The binder covers a surface of a bacterial DUF5615 domain-containing protein that is formed mainly by a helix and a neighbouring strand near the C-terminus. The helix presents polar and charged side chains at one end and aliphatic ones toward the other, while the strand offers a glutamate and exposed backbone. Every structure and binding effect described here comes from computation, not measurement.

Target sequence: MKIYADENIERSIVEGLRRRRIEVISARELGYHGKSDEFHIKKASELKAVILTHDVDFIKMAQEAKANHCGIIFSHPKNVTIGQCIRDVELIVSILTDEDMQNHIEFL

The binder is a nanobody, numbered sequentially along its chain rather than by an antibody scheme.

Starting sequence: EVQLVESGGGLVQAGGSLRLSCAASGSISDKGRWGWYRQAPGKQRVVVASILANGRALYSNSVKGRFTISRDNAKNTVYLQMNSLKPEDTAVYYCWLSDEDGEEYWGQGTQVTVSS

Co-folded model of the target and the binder:
Amino acid sequence: MKIYADENIERSIVEGLRRRRIEVISARELGYHGKSDEFHIKKASELKAVILTHDVDFIKMAQEAKANHCGIIFSHPKNVTIGQCIRDVELIVSILTDEDMQNHIEFL
Amino acid sequence: EVQLVESGGGLVQAGGSLRLSCAASGSISDKGRWGWYRQAPGKQRVVVASILANGRALYSNSVKGRFTISRDNAKNTVYLQMNSLKPEDTAVYYCWLSDEDGEEYWGQGTQVTVSS
């Protein structure tokens, strides 16, 4: 399972996941600053990656447009810390398959 | 210091049921994450079920529909109800906890053996 971290995901989350041998594609590292949510959804789908985001607009867009996606993991910083987010993503990657994540939204 | 104590393992015939319990000693947050891992002979330890802080339960495809994870925050205890057991479920089952700060704790393991 590949993770597409949007540009708002903390560097420490990206690095923490990589230390746990999880493949993470960082929108920030690819220079996708200022791109729309539609751009990120399309890019993650092309990469067959699950989106990791703090932004509820991804959820609204996926639900309203009924667009196919490879999965979305939503984390609100008020609900989980950086360390908790890393652990929850690790659990999801360890338990769920790419097929389980198709068009699925996992809330942390 | 948190210690996890597992119970409920044993020998059971195929098609039978077992309920594993894991109690945490010490002070833990209700924001912890719990899981059950298993390690079959010659295999890697793998997660089979987990419960997130928000109460969301995750199951591997090998146990989905047969196993149920639940927790009782008042007792600092997690349970694994294992139904329709198969010989391939034979393993040492480990309780796992990740606390609010990301510290991990492991139980000693309890043997589950499913005979045909």
């Amino acid at each position: 399972m590949k993770i597409y971290a949007d540009e708002n995901i903390e560097r420490s989350i990206v690095e923490g996941l990589r230390r746990r041998r999880i493949e993470v594609i960082s929108a920030r590292e690819l220079g996708y600053h200022g791109k729309s949510d539609e751009f990120h959804i399309k890019k993650a789908s092309e990469l067959k990656a699950v989106i990791l985001t703090h932004d509820v607009d991804f959820i609204k867009m996926a639900q309203e447009a009924k667009a196919n996606h490879c999965g979305i993991i939503f984390s609100h910083p008020k609900n989980v810390t950086i360390g908790q987010c890393i652990r929850d993503v690790e659990l999801i990657v360890s338990i769920l398959t790419d097929e389980d994540m198709q068009n699925h939204i996992e809330f942390l | 210091e948190v210690q996890l104590v597992e119970s409920g393992g044993g020998l059971v015939q195929a098609g039978g049921s077992l309920r594993l319990s894991c109690a945490a000693s010490g002070s833990i947050s209700d924001k912890g994450r719990w899981g059950w891992y298993r390690q079959a002979p010659g295999k890697q330890r793998v997660v089979v079920a987990s419960i997130l802080a928000n109460g969301r339960a995750l199951y591997s495809n090998s146990v989905k529909g047969r196993f149920t994870i639940s927790r009782d925050n008042a007792k600092n205890t997690v349970y694994l109800q294992m139904n329709s057991l198969k010989p391939e479920d034979t393993a040492v089952y480990y309780c796992w906890l990740s606390d609010e700060d990301g510290e991990e704790y492991w139980g000693q393991g309890t043997q589950v053996t499913v005979s045909s």

Initially, binder R33 in CDR1 forms a salt bridge with target D88. Binder S50 and W96 rest on target L91, while binder V47 and L58 flank target I95. From CDR2, N54 hydrogen-bonds to the backbone of target F107 and R56 pairs with target E106. From CDR3, E104 pairs with target R87. Each mutant is made from, and compared with, the best design so far, called the parent sequence. Replacements always refer to the binder.

## Positions 96 and 102

The CDR3 mutant W96->M + G102->W is expected to be a far weaker binder. In the parent sequence, W96 lies against target L91 and G102 only grazes target R87. The mutant has no reliably placed complex, so the cost could come from losing a broad aromatic face, from adding bulk in place of glycine, or from both.

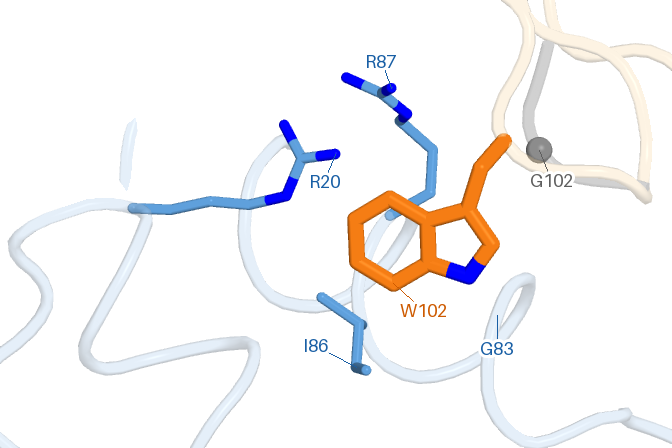
G102->W near target R20, G83, I86 and R87, with the old side chain in gray, the new one in orange and target residues in blue. Throughout, dashed lines are the polar contacts of just the one model drawn; the text follows the consensus of the predictions, so the two can differ.

## Positions 50 and 56

With S50->W + R56->M in CDR2, predicted binding is much weaker. The small S50 sits against target L91, where tryptophan may not fit, and methionine cannot reproduce the salt bridge from R56 to target E106. No dependable binding mode emerges to separate these explanations.

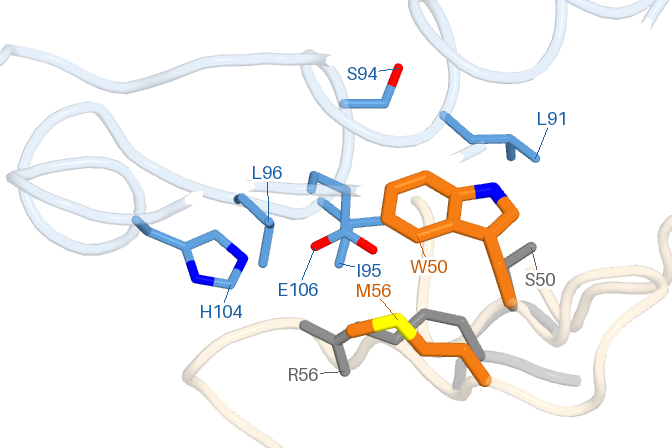
S50->W + R56->M laid onto the parent's pose, with target L91, I95 and E106 among the residues drawn.

## Positions 33 and 54

R33->K + N54->L is predicted to destabilize the complex severely. Lysine keeps the charge with which R33 engages target D88, but has less reach and fewer hydrogen-bond donors. Leucine removes the amide of N54, the residue bonded to the backbone of target F107. The mutant's placement is uncertain, and either change may be responsible.

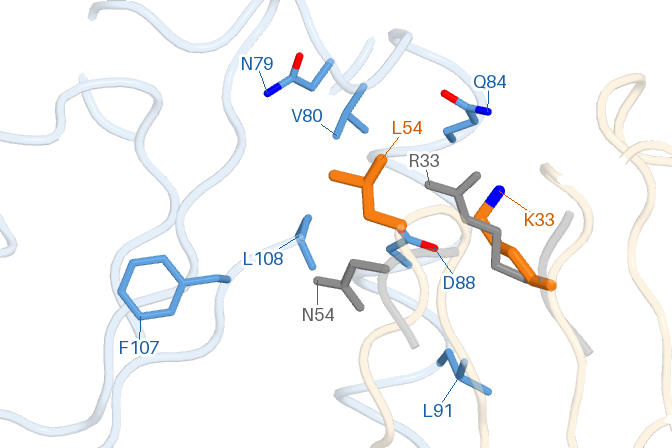
R33->K + N54->L near target Q84, D88, L91 and F107.

## Position 33

Predicted binding is improved by R33->Q. Glutamine exchanges the salt bridge to target D88 for a hydrogen bond, bonds to the backbone of target Q84, and lies against Q84 and R87. Binder L52 also settles onto target D88 and L91, and the backbone of binder K31 takes over from that of E100 in bonding to target Q84. A neutral amide plausibly suits a site bordered by both an acid and a base. Q33 enters the parent sequence.

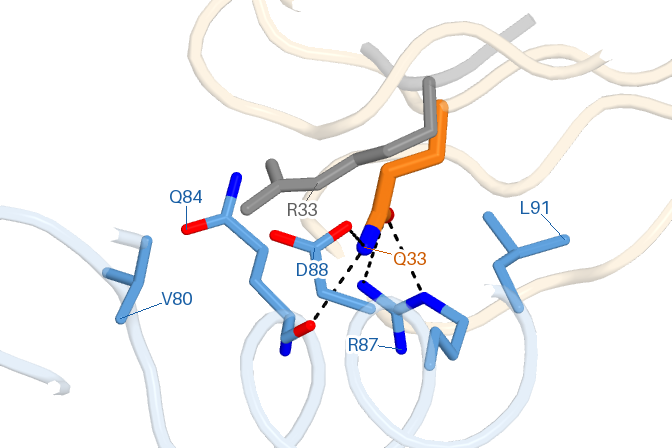
R33->Q beside target Q84, R87, D88 and L91.

## Position 56

R56->K leaves predicted binding essentially unchanged. Lysine preserves both the packing and the salt bridge with target E106, suggesting that either long, basic side chain serves here. The parent sequence keeps R56.

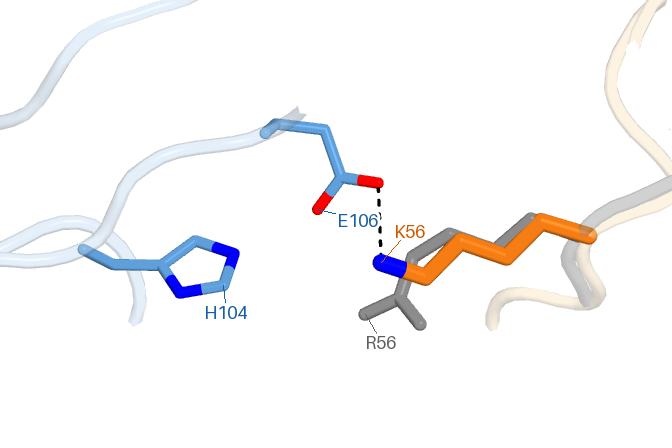
R56->K beside target H104 and E106.

## Positions 52 and 59

The CDR2 pair L52->W + Y59->M is computed to be highly unfavorable. L52 fits against target D88 and L91, whereas Y59 merely brushes target I95 and L96. Crowding by tryptophan at the more closely packed position is a reasonable guess, but the mutant yields no trustworthy structure to support it.

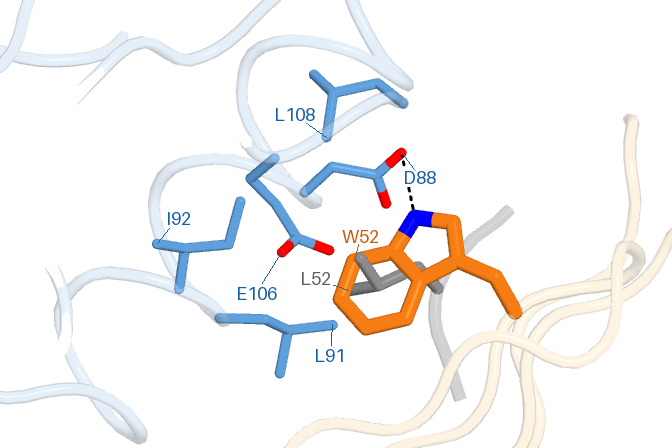
L52->W among target D88, L91, I92, E106 and L108.

## Positions 52 and 99

For L52->N + D99->Y, predicted binding is greatly reduced, and the nanobody cannot be positioned reliably. Asparagine is close to leucine in size but polar, so it may be a poor neighbour for target L91. D99 in CDR3 has no persistent target contact, although tyrosine there could still disturb the loop.

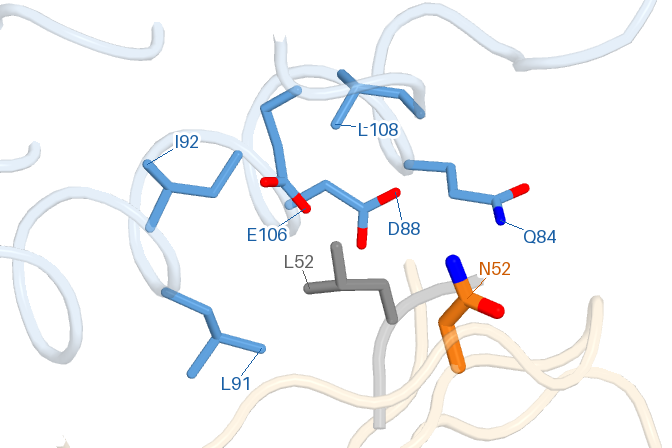
L52->N near target Q84, D88, L91 and I92.

## Positions 52 and 99 with arginine and serine

L52->R + D99->S is expected to be a weaker binder. Arginine leaves target L91 and reaches the strand, forming a salt bridge with target E106 and a hydrogen bond to the F107 backbone, while S99 just skims target R87. Meanwhile, binder Q33 loses its hold on target Q84, and binder V47 parts from target S94. The new polar contacts apparently fail to repay those lost along the helix.

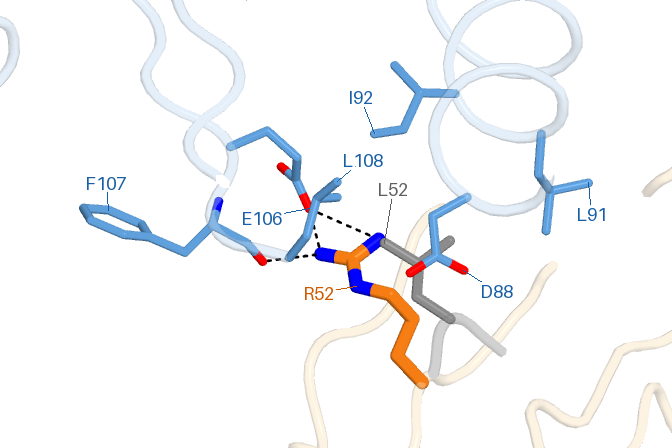
L52->R with target D88, L91, E106, F107 and L108.

## Positions 101 and 102

D101->N + G102->L is predicted to stabilize the complex. Position 101 has no lasting target contact before or after. Leucine, however, covers target R20, G83 and R87 where glycine made only a glancing contact, and its backbone hydrogen-bonds to R87. Binder Q33 shifts its packing from target Q84 to L91, and binder E104 loses a salt bridge to target R20. Leucine may supply the gain by burying the aliphatic stems of the arginines, though removing the charge at 101 could contribute. Both replacements are carried forward.

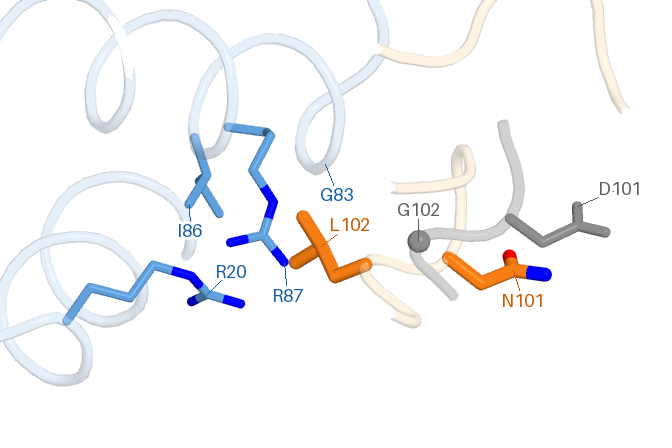
D101->N + G102->L near target R20, G83, I86 and R87.

## Positions 59 and 104

Predicted binding is far weaker with Y59->N + E104->Y, and no convincing complex forms in the model. Y59 lies at the fringe, near target I95 and L96, while E104 both rests against target R87 and pairs with its charge. Loss of that salt bridge is the likelier cause, although this mutant does not isolate it.

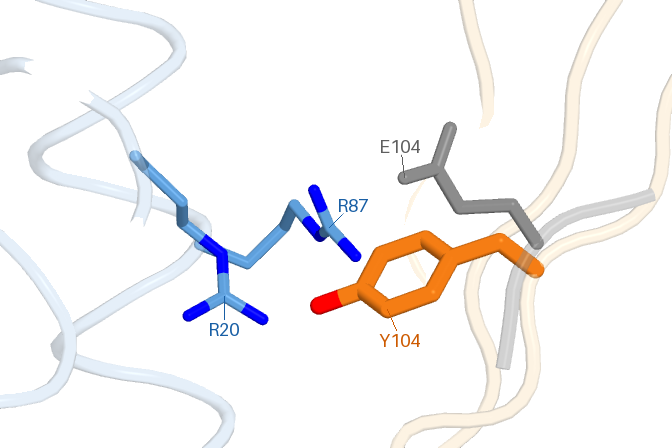
E104->Y laid onto the parent's pose, beside target R20 and R87.

## Position 104

E104->Q alone is computed to be strongly unfavorable. Glutamine retains the size of glutamate but cannot form its salt bridge with target R87, and the binding mode becomes uncertain. Together with the tyrosine mutant, this suggests that the negative charge itself matters.

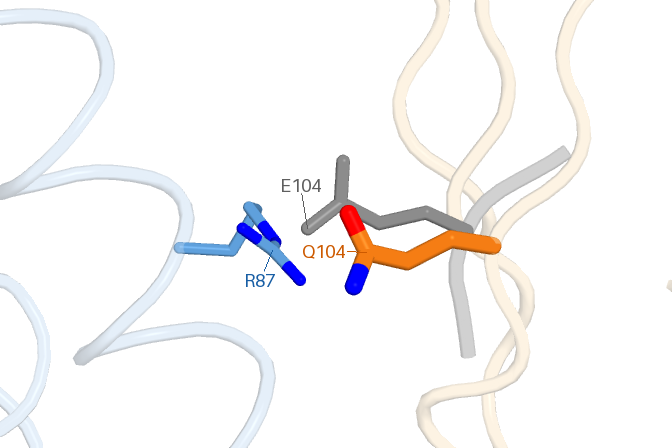
E104->Q laid onto the parent's pose, beside target R87.

## Position 30

With D30->S in CDR1, predicted binding is about the same. Neither residue stays in contact with the target, consistent with a position outside the interface. D30 is retained.

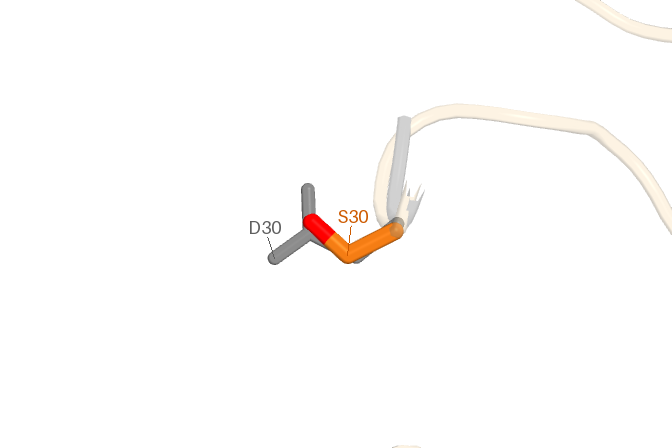
D30->S, with no target residue close enough to be drawn.

## Position 58

L58->A is expected to be a much weaker binder. Leucine in this CDR2 position nestles against target I92 and I95, and the alanine mutant has no well-defined placement. A methyl group is probably too short to cover this hydrophobic part of the helix.

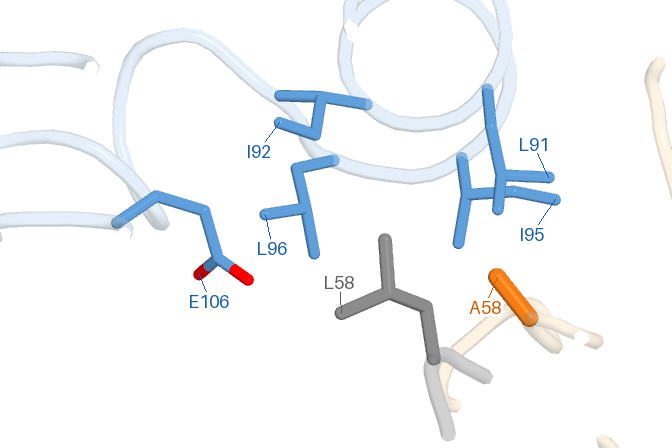
L58->A near target L91, I92, I95 and L96.

## Positions 50 and 57

Predicted binding is stronger with S50->A + A57->P. Alanine touches target L91 as serine did, position 57 remains out of steady contact, and binder L52 loses a contact with target I92. These contacts do not explain the gain. Removing a hydroxyl beside a leucine may help, as may stiffening CDR2 with proline. Both replacements join the parent sequence.

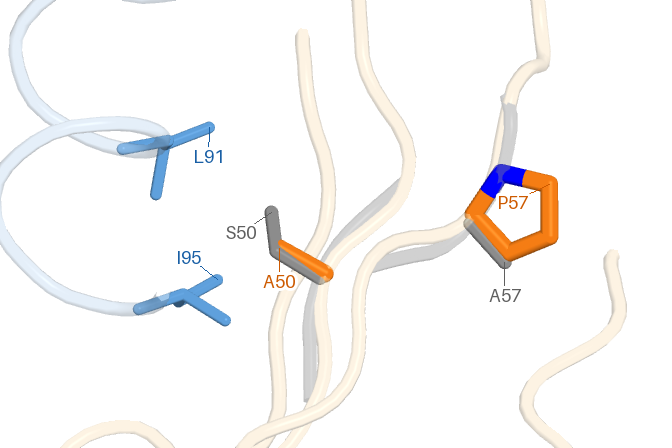
S50->A + A57->P near target L91 and I95.

## Positions 58 and 102

L58->F + L102->P is predicted to destabilize the complex greatly. Phenylalanine keeps target I92 and I95 and extends to L96 and E106, and binder K64 gains a salt bridge with target D100. Proline, however, gives up the contacts of L102 with target R20, G83, I86 and R87, including the backbone hydrogen bond. Binder Q33 and A53 also lose contacts with target Q84, and binder V47 with target S94. The CDR3 loss seems the likelier cause, but phenylalanine could also displace the nanobody.

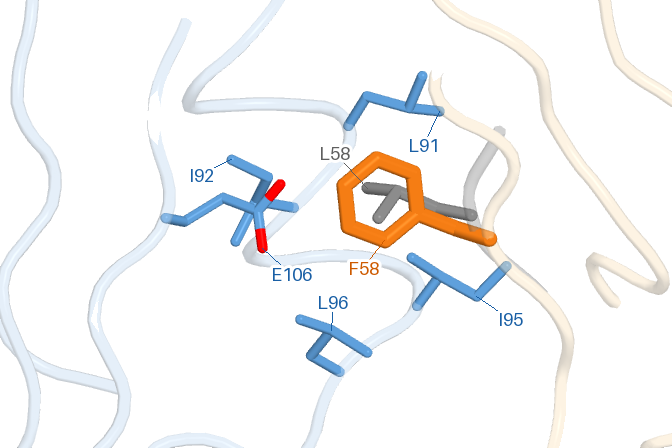
L58->F with target L91, I92, I95, L96 and E106.

## Positions 52 and 59 with isoleucine and phenylalanine

Predicted binding is largely unchanged by L52->I + Y59->F. Isoleucine stays against target D88 but no longer meets L91, so that particular contact appears dispensable when the side chain remains compact and aliphatic. Phenylalanine brushes target I95 and L96 as tyrosine does. Neither replacement is adopted.

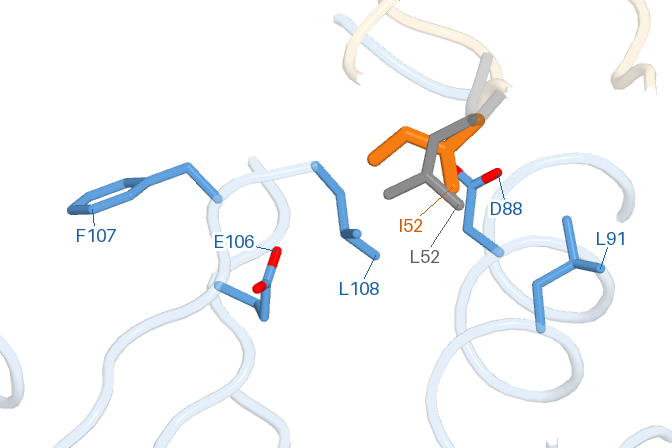
L52->I near target D88, L91, E106 and L108.

## Positions 52 and 59 with methionine and tryptophan

L52->M + Y59->W is computed to be unfavorable. Methionine keeps target D88 and trades L91 for I92, E106 and L108, while binder L58 picks up target L91. Tryptophan remains as peripheral as tyrosine. The contacts offer no clear explanation, although a longer, more flexible residue at 52 may fit less well than a branched one.

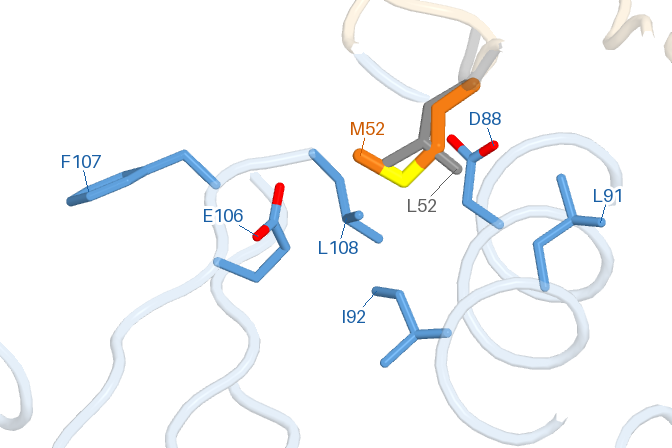
L52->M among target D88, L91, I92, E106 and L108.

## Positions 33 and 56

With Q33->N + R56->Y, predicted binding is sharply reduced. The shorter asparagine still bonds to target D88 and touches L91, but no longer reaches R87 or the Q84 backbone. Tyrosine lies against target E106 without a salt bridge. The backbone of binder K31 switches from target Q84 to R87, that of binder S98 also bonds to R87, and binder L52 lifts away from target D88 and L91. Either replacement might drive this rearrangement.

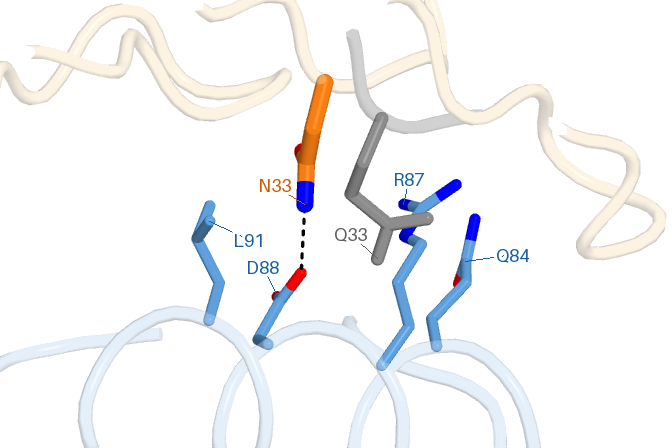
Q33->N beside target Q84, R87, D88 and L91.

## Positions 53 and 102

A53->E + L102->P is expected to be a far weaker binder. Glutamate in CDR2 keeps the contact of alanine with target Q84 and its backbone bond to D88. It adds a salt bridge with target R87, but brings its negative charge close to D88. Proline again vacates the site filled by L102. Binder K31 and Q33 lose their hydrogen bonds to target Q84, with Q33 turning to the R87 backbone, and binder W96 separates from target R87. Charge repulsion and the loss of leucine may both contribute.

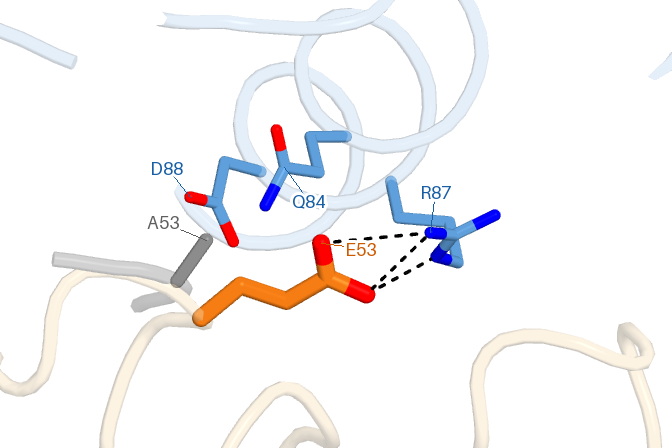
A53->E beside target Q84, R87 and D88.

## What the target wants from a binder

The best design overall carries R33->Q + S50->A + A57->P + D101->N + G102->L. Its modelled interface is confidently placed, and its predicted binding is far stronger than that of the starting nanobody.

Final sequence: EVQLVESGGGLVQAGGSLRLSCAASGSISDKGQWGWYRQAPGKQRVVVAAILANGRPLYSNSVKGRFTISRDNAKNTVYLQMNSLKPEDTAVYYCWLSDENLEEYWGQGTQVTVSS

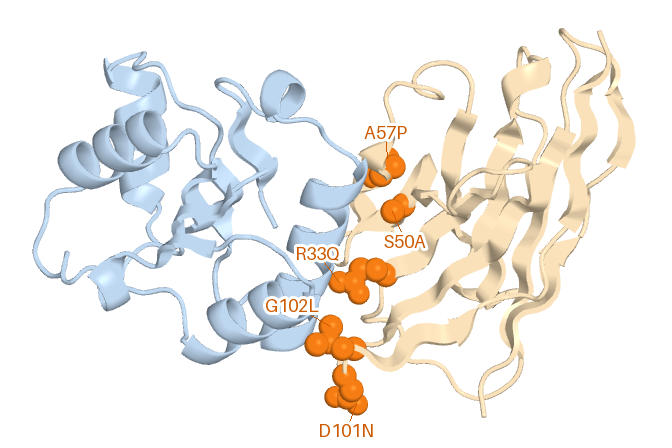
The final complex, with the target in pale blue, the binder in pale orange and side chains that differ from the start as orange spheres.

At the polar end of the helix, the predictions favor glutamine at binder position 33, spanning target Q84 and D88, and a negative charge at 104, opposite target R87. They also favor leucine at 102, adopted together with N101, to cover the patch formed by target R20, G83, I86 and R87. Toward the hydrophobic end, they favor leucine at 58 against target I92 and I95. Around target L91, the preferred arrangement has tryptophan at 96, a small residue at 50 (alanine, adopted together with P57), and leucine or isoleucine nearby at 52. Along the strand, arginine or lysine at 56 complements target E106, and N54 bonds to the backbone of target F107.

The clearest changes to avoid are neutralizing E104 and trimming L58 to alanine, since each alone greatly reduces predicted binding. Evidence from paired replacements is less certain, but argues against tryptophan at 50 or 102, proline at 102, bulky, long or polar residues at 52, an uncharged residue at 56, and an acid at 53 beside target D88. In these models, a new salt bridge or a wider footprint does not pay when existing contacts along the helix are given up.